# A nanobody interface on a bacterial rhodanese-related sulfurtransferase

The surface covered by this nanobody on its target, a bacterial rhodanese-related sulfurtransferase, comprised a hydrophobic N-terminal helix, a strand with its adjoining loop, and a C-terminal helix bearing both polar and nonpolar side chains. All structures and outcomes described here were computed, by predicting each complex and assessing its interface, and none was measured.

Target sequence: MYLLAMVMKQITVDIFEWLQNWYKKQCDGDWEHLYGIKIENIDNPGWSVSVDLIDTALTNRAFEKIQYDHGDDNWLICQVKDNKFEGAGDSDKLVEILSMFKQWVDNS

Starting nanobody: EVQLVESGGGLVQPGRSLTLSCAASGFSLSHRPVGWYRQAPGKQRELVAAIVSGGPHYADSVKGRFTISRDNAKNSIYLQMNSLRPEDTALYYCAALNFYTDSAYWGQGTQVTVSS

Predicted complex (target, then binder):
């Protein structure tokens, strides 16, 4: 039995349900008409995630850039620039990018 | 390939200090729950220290003596262990949350032995 692993273990949350709820919290009658979230595939192959931060609680909050490249099947960049959270990575990185965003939001 | 590698263990006298290091490769420790666990012979693996939302967390048996830290530029975490006692003797493991499985990536462990 690994009782101590329970302290390390995060409460399991569906990352898409979390993202949906975060988006809903930003909707105030104005924000959702100008801003939002984009998740796209890119020609690498891979994923690109963009989240608008203007007029959210995350505006001007620092994010320590993450960047590594270990070849075409293991690369990632996450950063905040121009009031957007931007993440990109190889085809296996969508959950990683969204989870990095969630961890950053939850640490505030 | 994802890997965590611990170092810095050894044999020390009671009351002395050690610093453990853990380096990650193949993934980033930034913005990721991380921690140190230990397992003594005949005992279950136990949490020593973790960095999670809201800051560091420590087992009661090590509070005030051990300090966990993270250096994102070196993709590493550390455990500063002061005022070591014989009961701190254990194999110490580095752990990082795996976002895909809600479990941890684990290192191989580094042995700490505190004895006169």
């Amino acid at each position: 039995m690994y009782l101590l692993a329970m302290v390390m273990k995060q409460i399991t949350v569906d990352i898409f349900e979390w993202l949906q709820n975060w988006y809903k919290k930003q909707c105030d009658g104005d924000w959702e008409h100008l801003y939002g979230i984009k998740i796209e595939n890119i020609d690498n192959p891979g994923w690109s995630v963009s989240v608008d931060l203007i007029d959210t609680a995350l505006t001007n909050r620092a994010f320590e850039k993450i960047q590594y490249d270990h070849g075409d099947d293991n690369w990632l960049i996450c950063q905040v620039k121009d009031n957007k959270f931007e993440g990109a990575g190889d085809s296996d990185k969508l959950v990683e990018i969204l989870s990095m965003f969630k961890q950053w939001v939850d640490n505030s | 390939e994802v890997q965590l590698v611990e170092s810095g263990g050894g044999l020390v006298q009671p009351g002395r200090s050690l610093t453990l290091s853990c380096a990650a490769s193949g993934f980033s420790l930034s913005h990721r729950p991380v921690g140190w666990y230990r397992q003594a012979p005949g005992k279950q693996r136990e949490l020593v220290a973790a960095i999670v939302s809201g800051g560091p967390h420590y087992a009661d048996s090590v509070k005030g003596r051990f300090t966990i830290s993270r250096d994102n530029a070196k993709n590493s975490i550390y455990l500063q262990m002061n005022s070591l006692r014989p009961e701190d003797t254990a194999l110490y493991y580095c752990a990082a949350l795996n976002f895909y499985t809600d479990s941890a990536y684990w290192g191989q462990g580094t042995q700490v032995t505190v004895s006169s």

Residues were numbered sequentially along each chain, without an antibody numbering scheme. Each mutant was compared with the parent sequence, meaning the best design at that point, and its mutations were kept only where stated.

## CDR1 and CDR2 along the strand and C-terminal helix

The mutation S53N replaced a CDR2 serine that hydrogen-bonded to target N107. By the model, this mutant was far less likely to bind. It could not be placed reliably on the target, so there were no contacts to explain the effect.

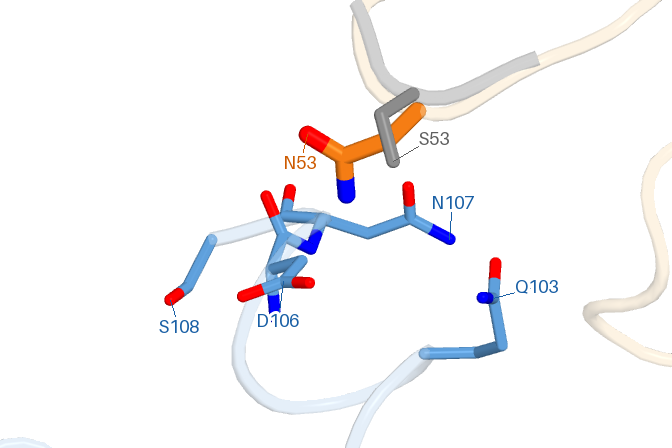
S53N overlaid on the parent pose near target Q103, D106 and N107, with the old side chain gray, the new one orange and target residues blue. Throughout, dashed lines are the polar contacts of just the one model drawn; a bond that most other predictions lack is treated as absent in the text.

F27V/R32H altered two CDR1 residues: F27 grazed target Y68, and R32 formed a salt bridge with target E96. Predicted affinity fell sharply, and no dependable binding mode emerged. Histidine, shorter and mostly uncharged, probably could not maintain the salt bridge, although the two mutations were not separated.

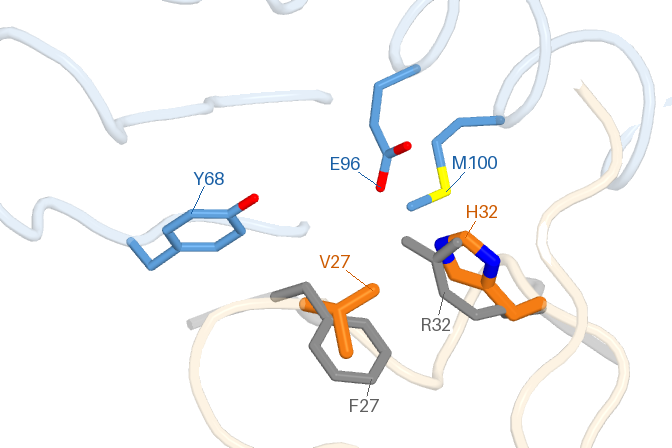
F27V/R32H overlaid on the parent pose, with target Y68, E96 and M100.

H31Y changed a CDR1 histidine that lay against target F63 and I66 and hydrogen-bonded to the backbone of E64. The mutant was predicted to bind much more tightly and became the parent sequence. Tyrosine preserved these interactions and also reached target W104, while binder S53 settled against target D106. The longer aromatic side chain appeared to fill this hydrophobic site more completely.

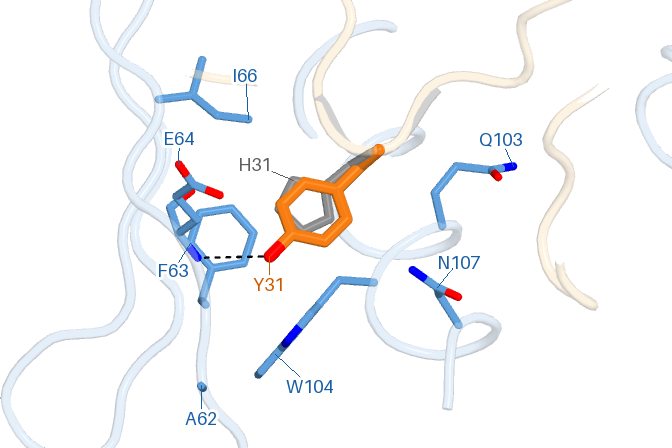
H31Y among target F63, E64, I66 and W104.

G26A added a methyl group to a CDR1 glycine whose backbone hydrogen-bonded to target N74. Predicted affinity was essentially unchanged, and glycine was retained. Alanine made the same bond, as suited an interaction requiring no binder side chain.

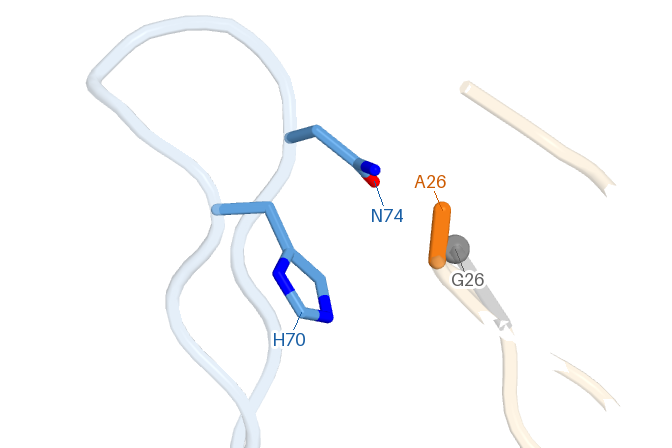
G26A beside target H70 and N74.

## Residues near the N-terminal helix

At the end of CDR1, P33N replaced a proline resting on target Q103. This mutant was far inferior by the score. The asparagine hydrogen-bonded to the backbone of target M8, but the packing on Q103 disappeared, as did that of binder S53 on target D106. The new bond presumably could not compensate for the proline's fit and its restraint of the loop.

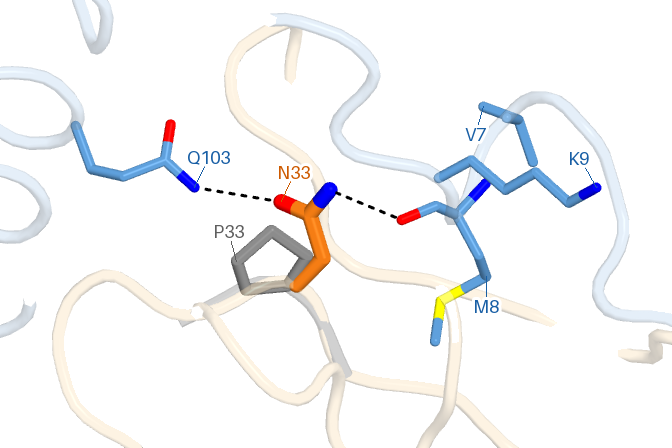
P33N with target V7, M8, K9 and Q103.

L97G removed a CDR3 side chain that made only glancing contact with target M8. The mutant was predicted to bind much more weakly. Glycine remained marginally in touch with M8, but binder P33 and S53 lost their packing on target Q103 and D106. Instead, S53 hydrogen-bonded to the D106 backbone, and framework L47 met target L3. These scattered changes suggested that leucine supported the arrangement of the binding loops.

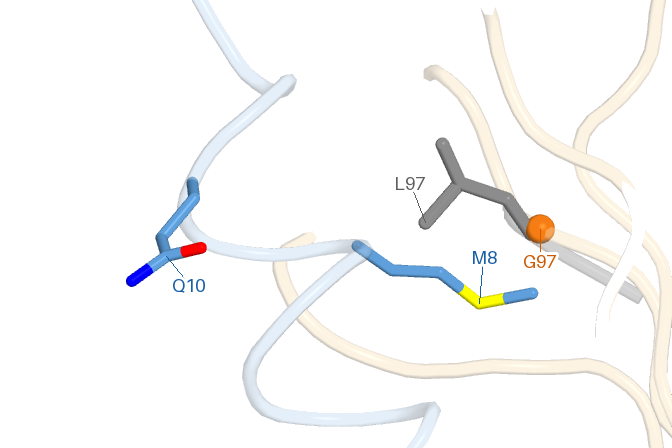
L97G near target M8 and Q10.

In CDR2, A50K substituted lysine for an alanine that lightly brushed target V7. Binding became far less likely by the model, which found no convincing placement for the nanobody. A long, charged side chain was probably difficult to accommodate against this hydrophobic helix.

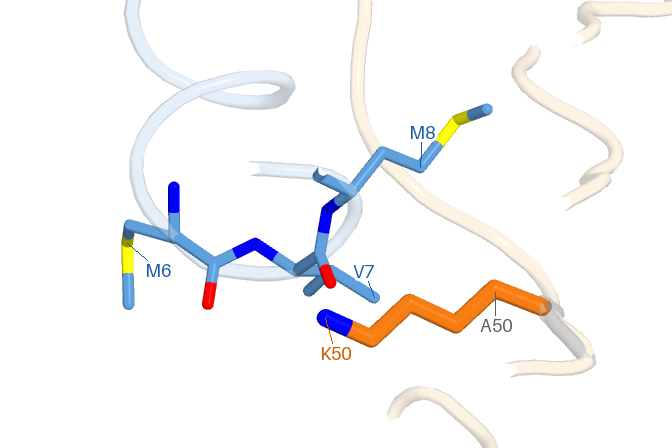
A50K overlaid on the parent pose, with target M6, V7 and M8.

Y31E/A96I replaced both the CDR1 tyrosine, which contacted target F63, I66, W104 and the E64 backbone, and a CDR3 alanine at the fringe of target M8. Predicted affinity fell. The nanobody adopted a different pose, with E31 near the likewise negative target D106 and I96 making no consistent contact. Lost aromatic packing and charge repulsion were plausible causes, but an effect of the bulkier isoleucine could not be excluded.

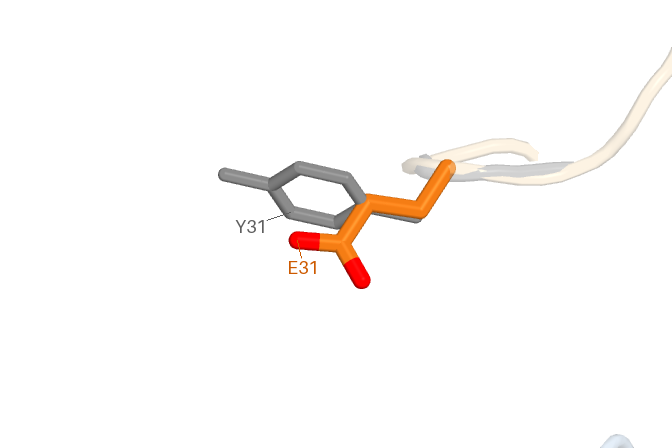
Y31E, with the parent nanobody overlaid on the pose of the Y31E/A96I mutant.

## The aromatic site and its rim

S53K replaced the CDR2 serine, which in this parent sequence hydrogen-bonded to target Q103 and lay against D106. The mutant was predicted to bind about equally well, and serine was kept. Lysine maintained the D106 contact without the hydrogen bond or a new salt bridge. Neither small size nor that bond therefore seemed essential, leaving the earlier S53N result unexplained.

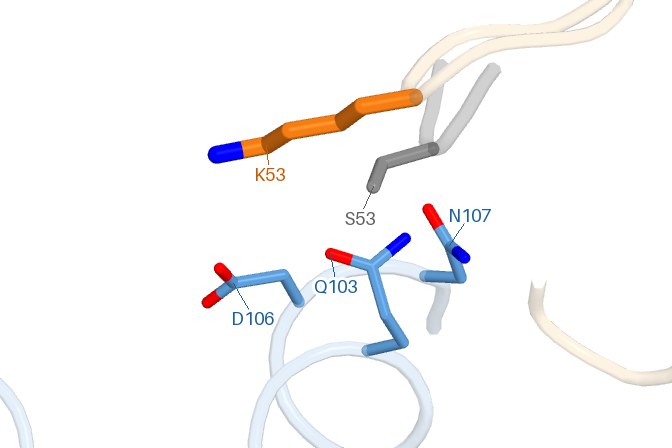
S53K beside target Q103, D106 and N107.

S30V exchanged a CDR1 serine touching target I66 for valine. Predicted affinity rose, and the mutation was carried forward. Valine contacted both E64 and I66 of the target, while binder Y31 gave up its I66 contact. A branched, nonpolar side chain probably covered this part of the strand better than a hydroxyl group did.

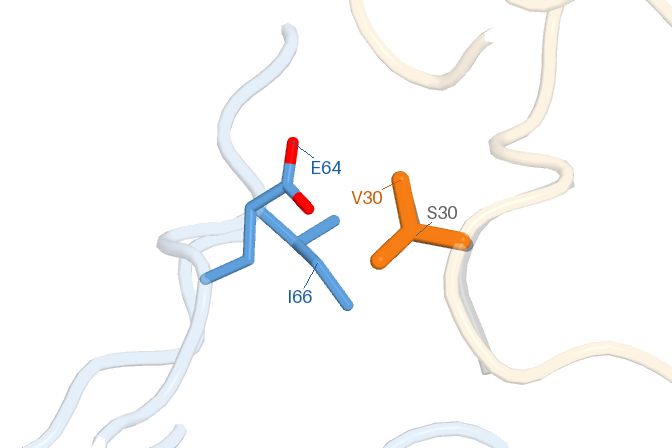
S30V with target E64 and I66.

Y31W enlarged the neighbouring ring, which now lay against target F63, E64 and W104, with a hydrogen bond to the E64 backbone. The mutant was inferior by the score. Tryptophan retained all these interactions and added target I66 and N107, so the contacts alone did not explain the result. The larger ring may have fitted less comfortably.

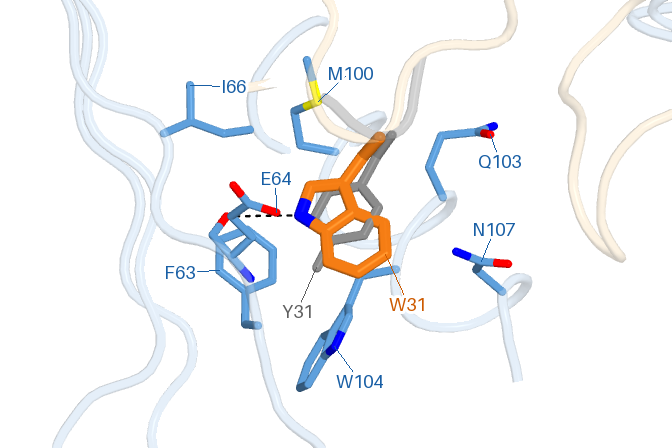
Y31W among target F63, E64, I66, W104 and N107.

V30P put proline in place of the valine spanning target E64 and I66. This mutant was predicted to bind worse. Proline kept only I66, while binder Y31 picked up target I66 and M100, binder F99 lost M100, and binder S53 hydrogen-bonded to target Q103. Its constrained backbone may have repositioned CDR1 and disturbed the neighbouring packing.

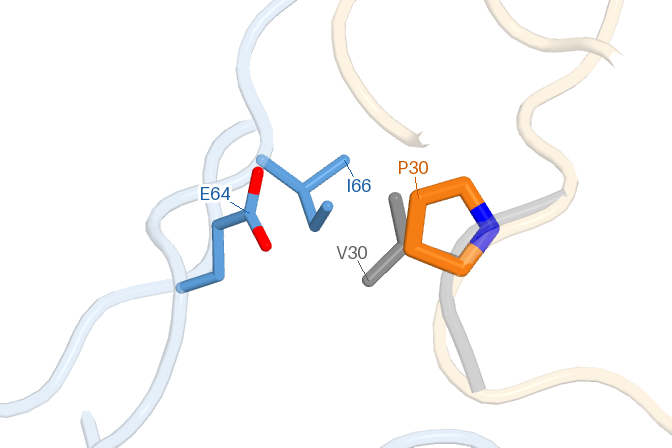
V30P beside target E64 and I66.

Y31M/S53V changed the tyrosine lodged among target F63, E64 and W104, together with the serine on target D106. Predicted affinity dropped steeply. Valine still touched D106, and methionine contacted target F63, Q103 and W104, with a backbone hydrogen bond to Q103. However, binder positions 30 and 31 both lost their hold on target E64. That loss offered a likely explanation, though neither mutation was tested alone.

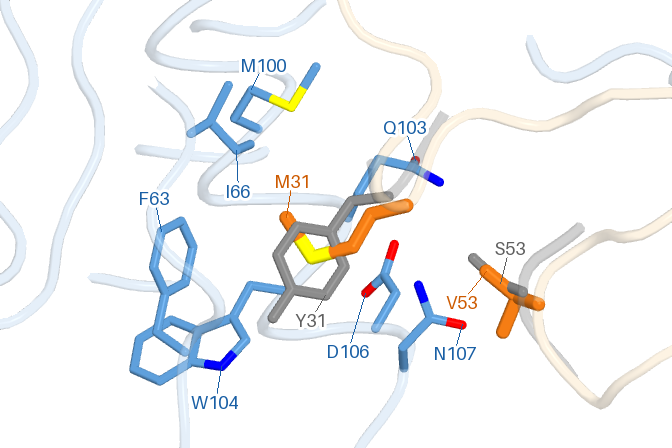
Y31M/S53V with target F63, Q103, W104 and D106.

## The flanks of CDR1 and CDR3

S28E introduced glutamate where a CDR1 serine rested on target Y68. The mutant was predicted to bind far worse. Glutamate touched both I66 and Y68, and framework L47 gained target V7, so lost contacts were not the explanation. Placing a charge against a largely nonpolar patch may have carried a desolvation cost.

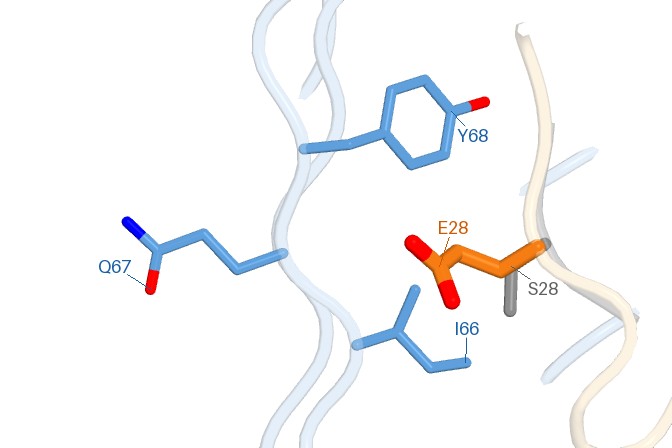
S28E along target I66, Q67 and Y68.

R32M replaced the CDR1 arginine paired with target E96 by a long but neutral residue. By the model, binding was much less likely, and the complex had no well-defined arrangement. In agreement with F27V/R32H, this single mutation suggested that the salt bridge helped to anchor the nanobody.

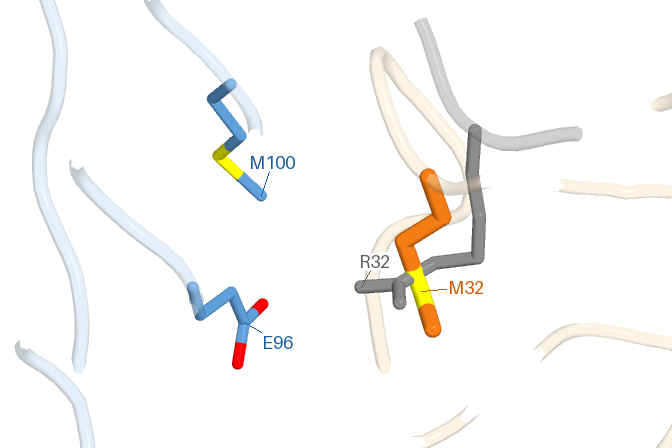
R32M near target E96 and M100.

D102N/A104L altered two CDR3 residues, neither of which consistently touched the target in the parent sequence. The mutant was predicted to bind more tightly, and both mutations were kept. In a shifted pose, N102 hydrogen-bonded to target T12, L104 lay against target M8, and framework L47 met target L4. Binder F99 lost its contact with target E96, and binder Y100 its bond to the target D92 backbone. Closer engagement of the N-terminal region apparently outweighed these losses, although neither mutation could be credited individually.

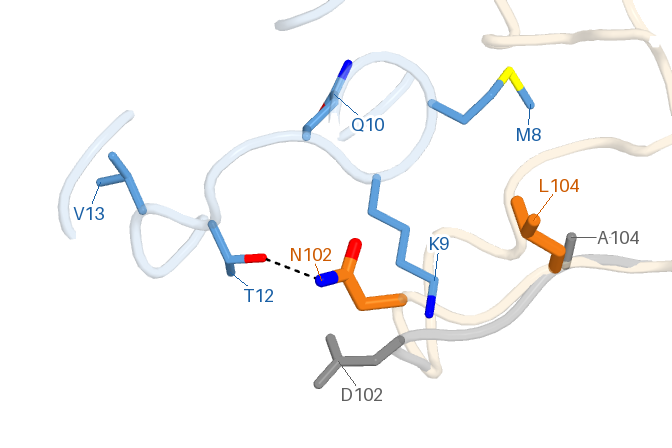
D102N/A104L with target M8, Q10 and T12.

## The interface as a whole

The best design overall carried S30V/H31Y/D102N/A104L. It was predicted to bind far better than the starting nanobody, and its interface was modelled with confidence.

Final nanobody: EVQLVESGGGLVQPGRSLTLSCAASGFSLVYRPVGWYRQAPGKQRELVAAIVSGGPHYADSVKGRFTISRDNAKNSIYLQMNSLRPEDTALYYCAALNFYTNSLYWGQGTQVTVSS

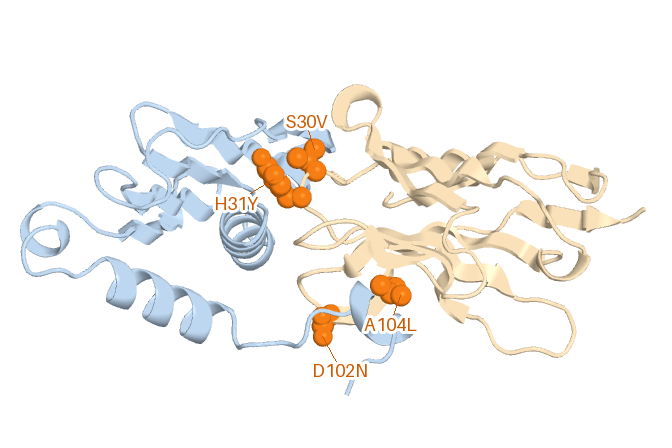
The final complex, with the target pale blue, the nanobody pale orange and the side chains that differ from the start as orange spheres.

The predictions favored an interface built around CDR1: valine at position 30 over target E64 and I66, tyrosine at 31 against F63 and W104 and bonded to the E64 backbone, arginine at 32 opposite E96, and proline at 33 on Q103. In CDR3, F99 and Y100 covered the target's C-terminal helix, although neither was varied. Near the N-terminal helix, the model preferred a small residue at binder position 50, leucine at 97, and the combination of a hydrogen-bonding asparagine at 102 with a hydrophobic leucine at 104.

The predictions tolerated alanine at binder position 26 and lysine at 53, but disfavored asparagine at 53, glutamate at 28, lysine at 50, proline at 30, tryptophan at 31 and loss of the charge at 32. Additional contacts alone did not ensure higher predicted affinity, which appeared to depend on matching each side chain's shape and polarity to the surface beneath it.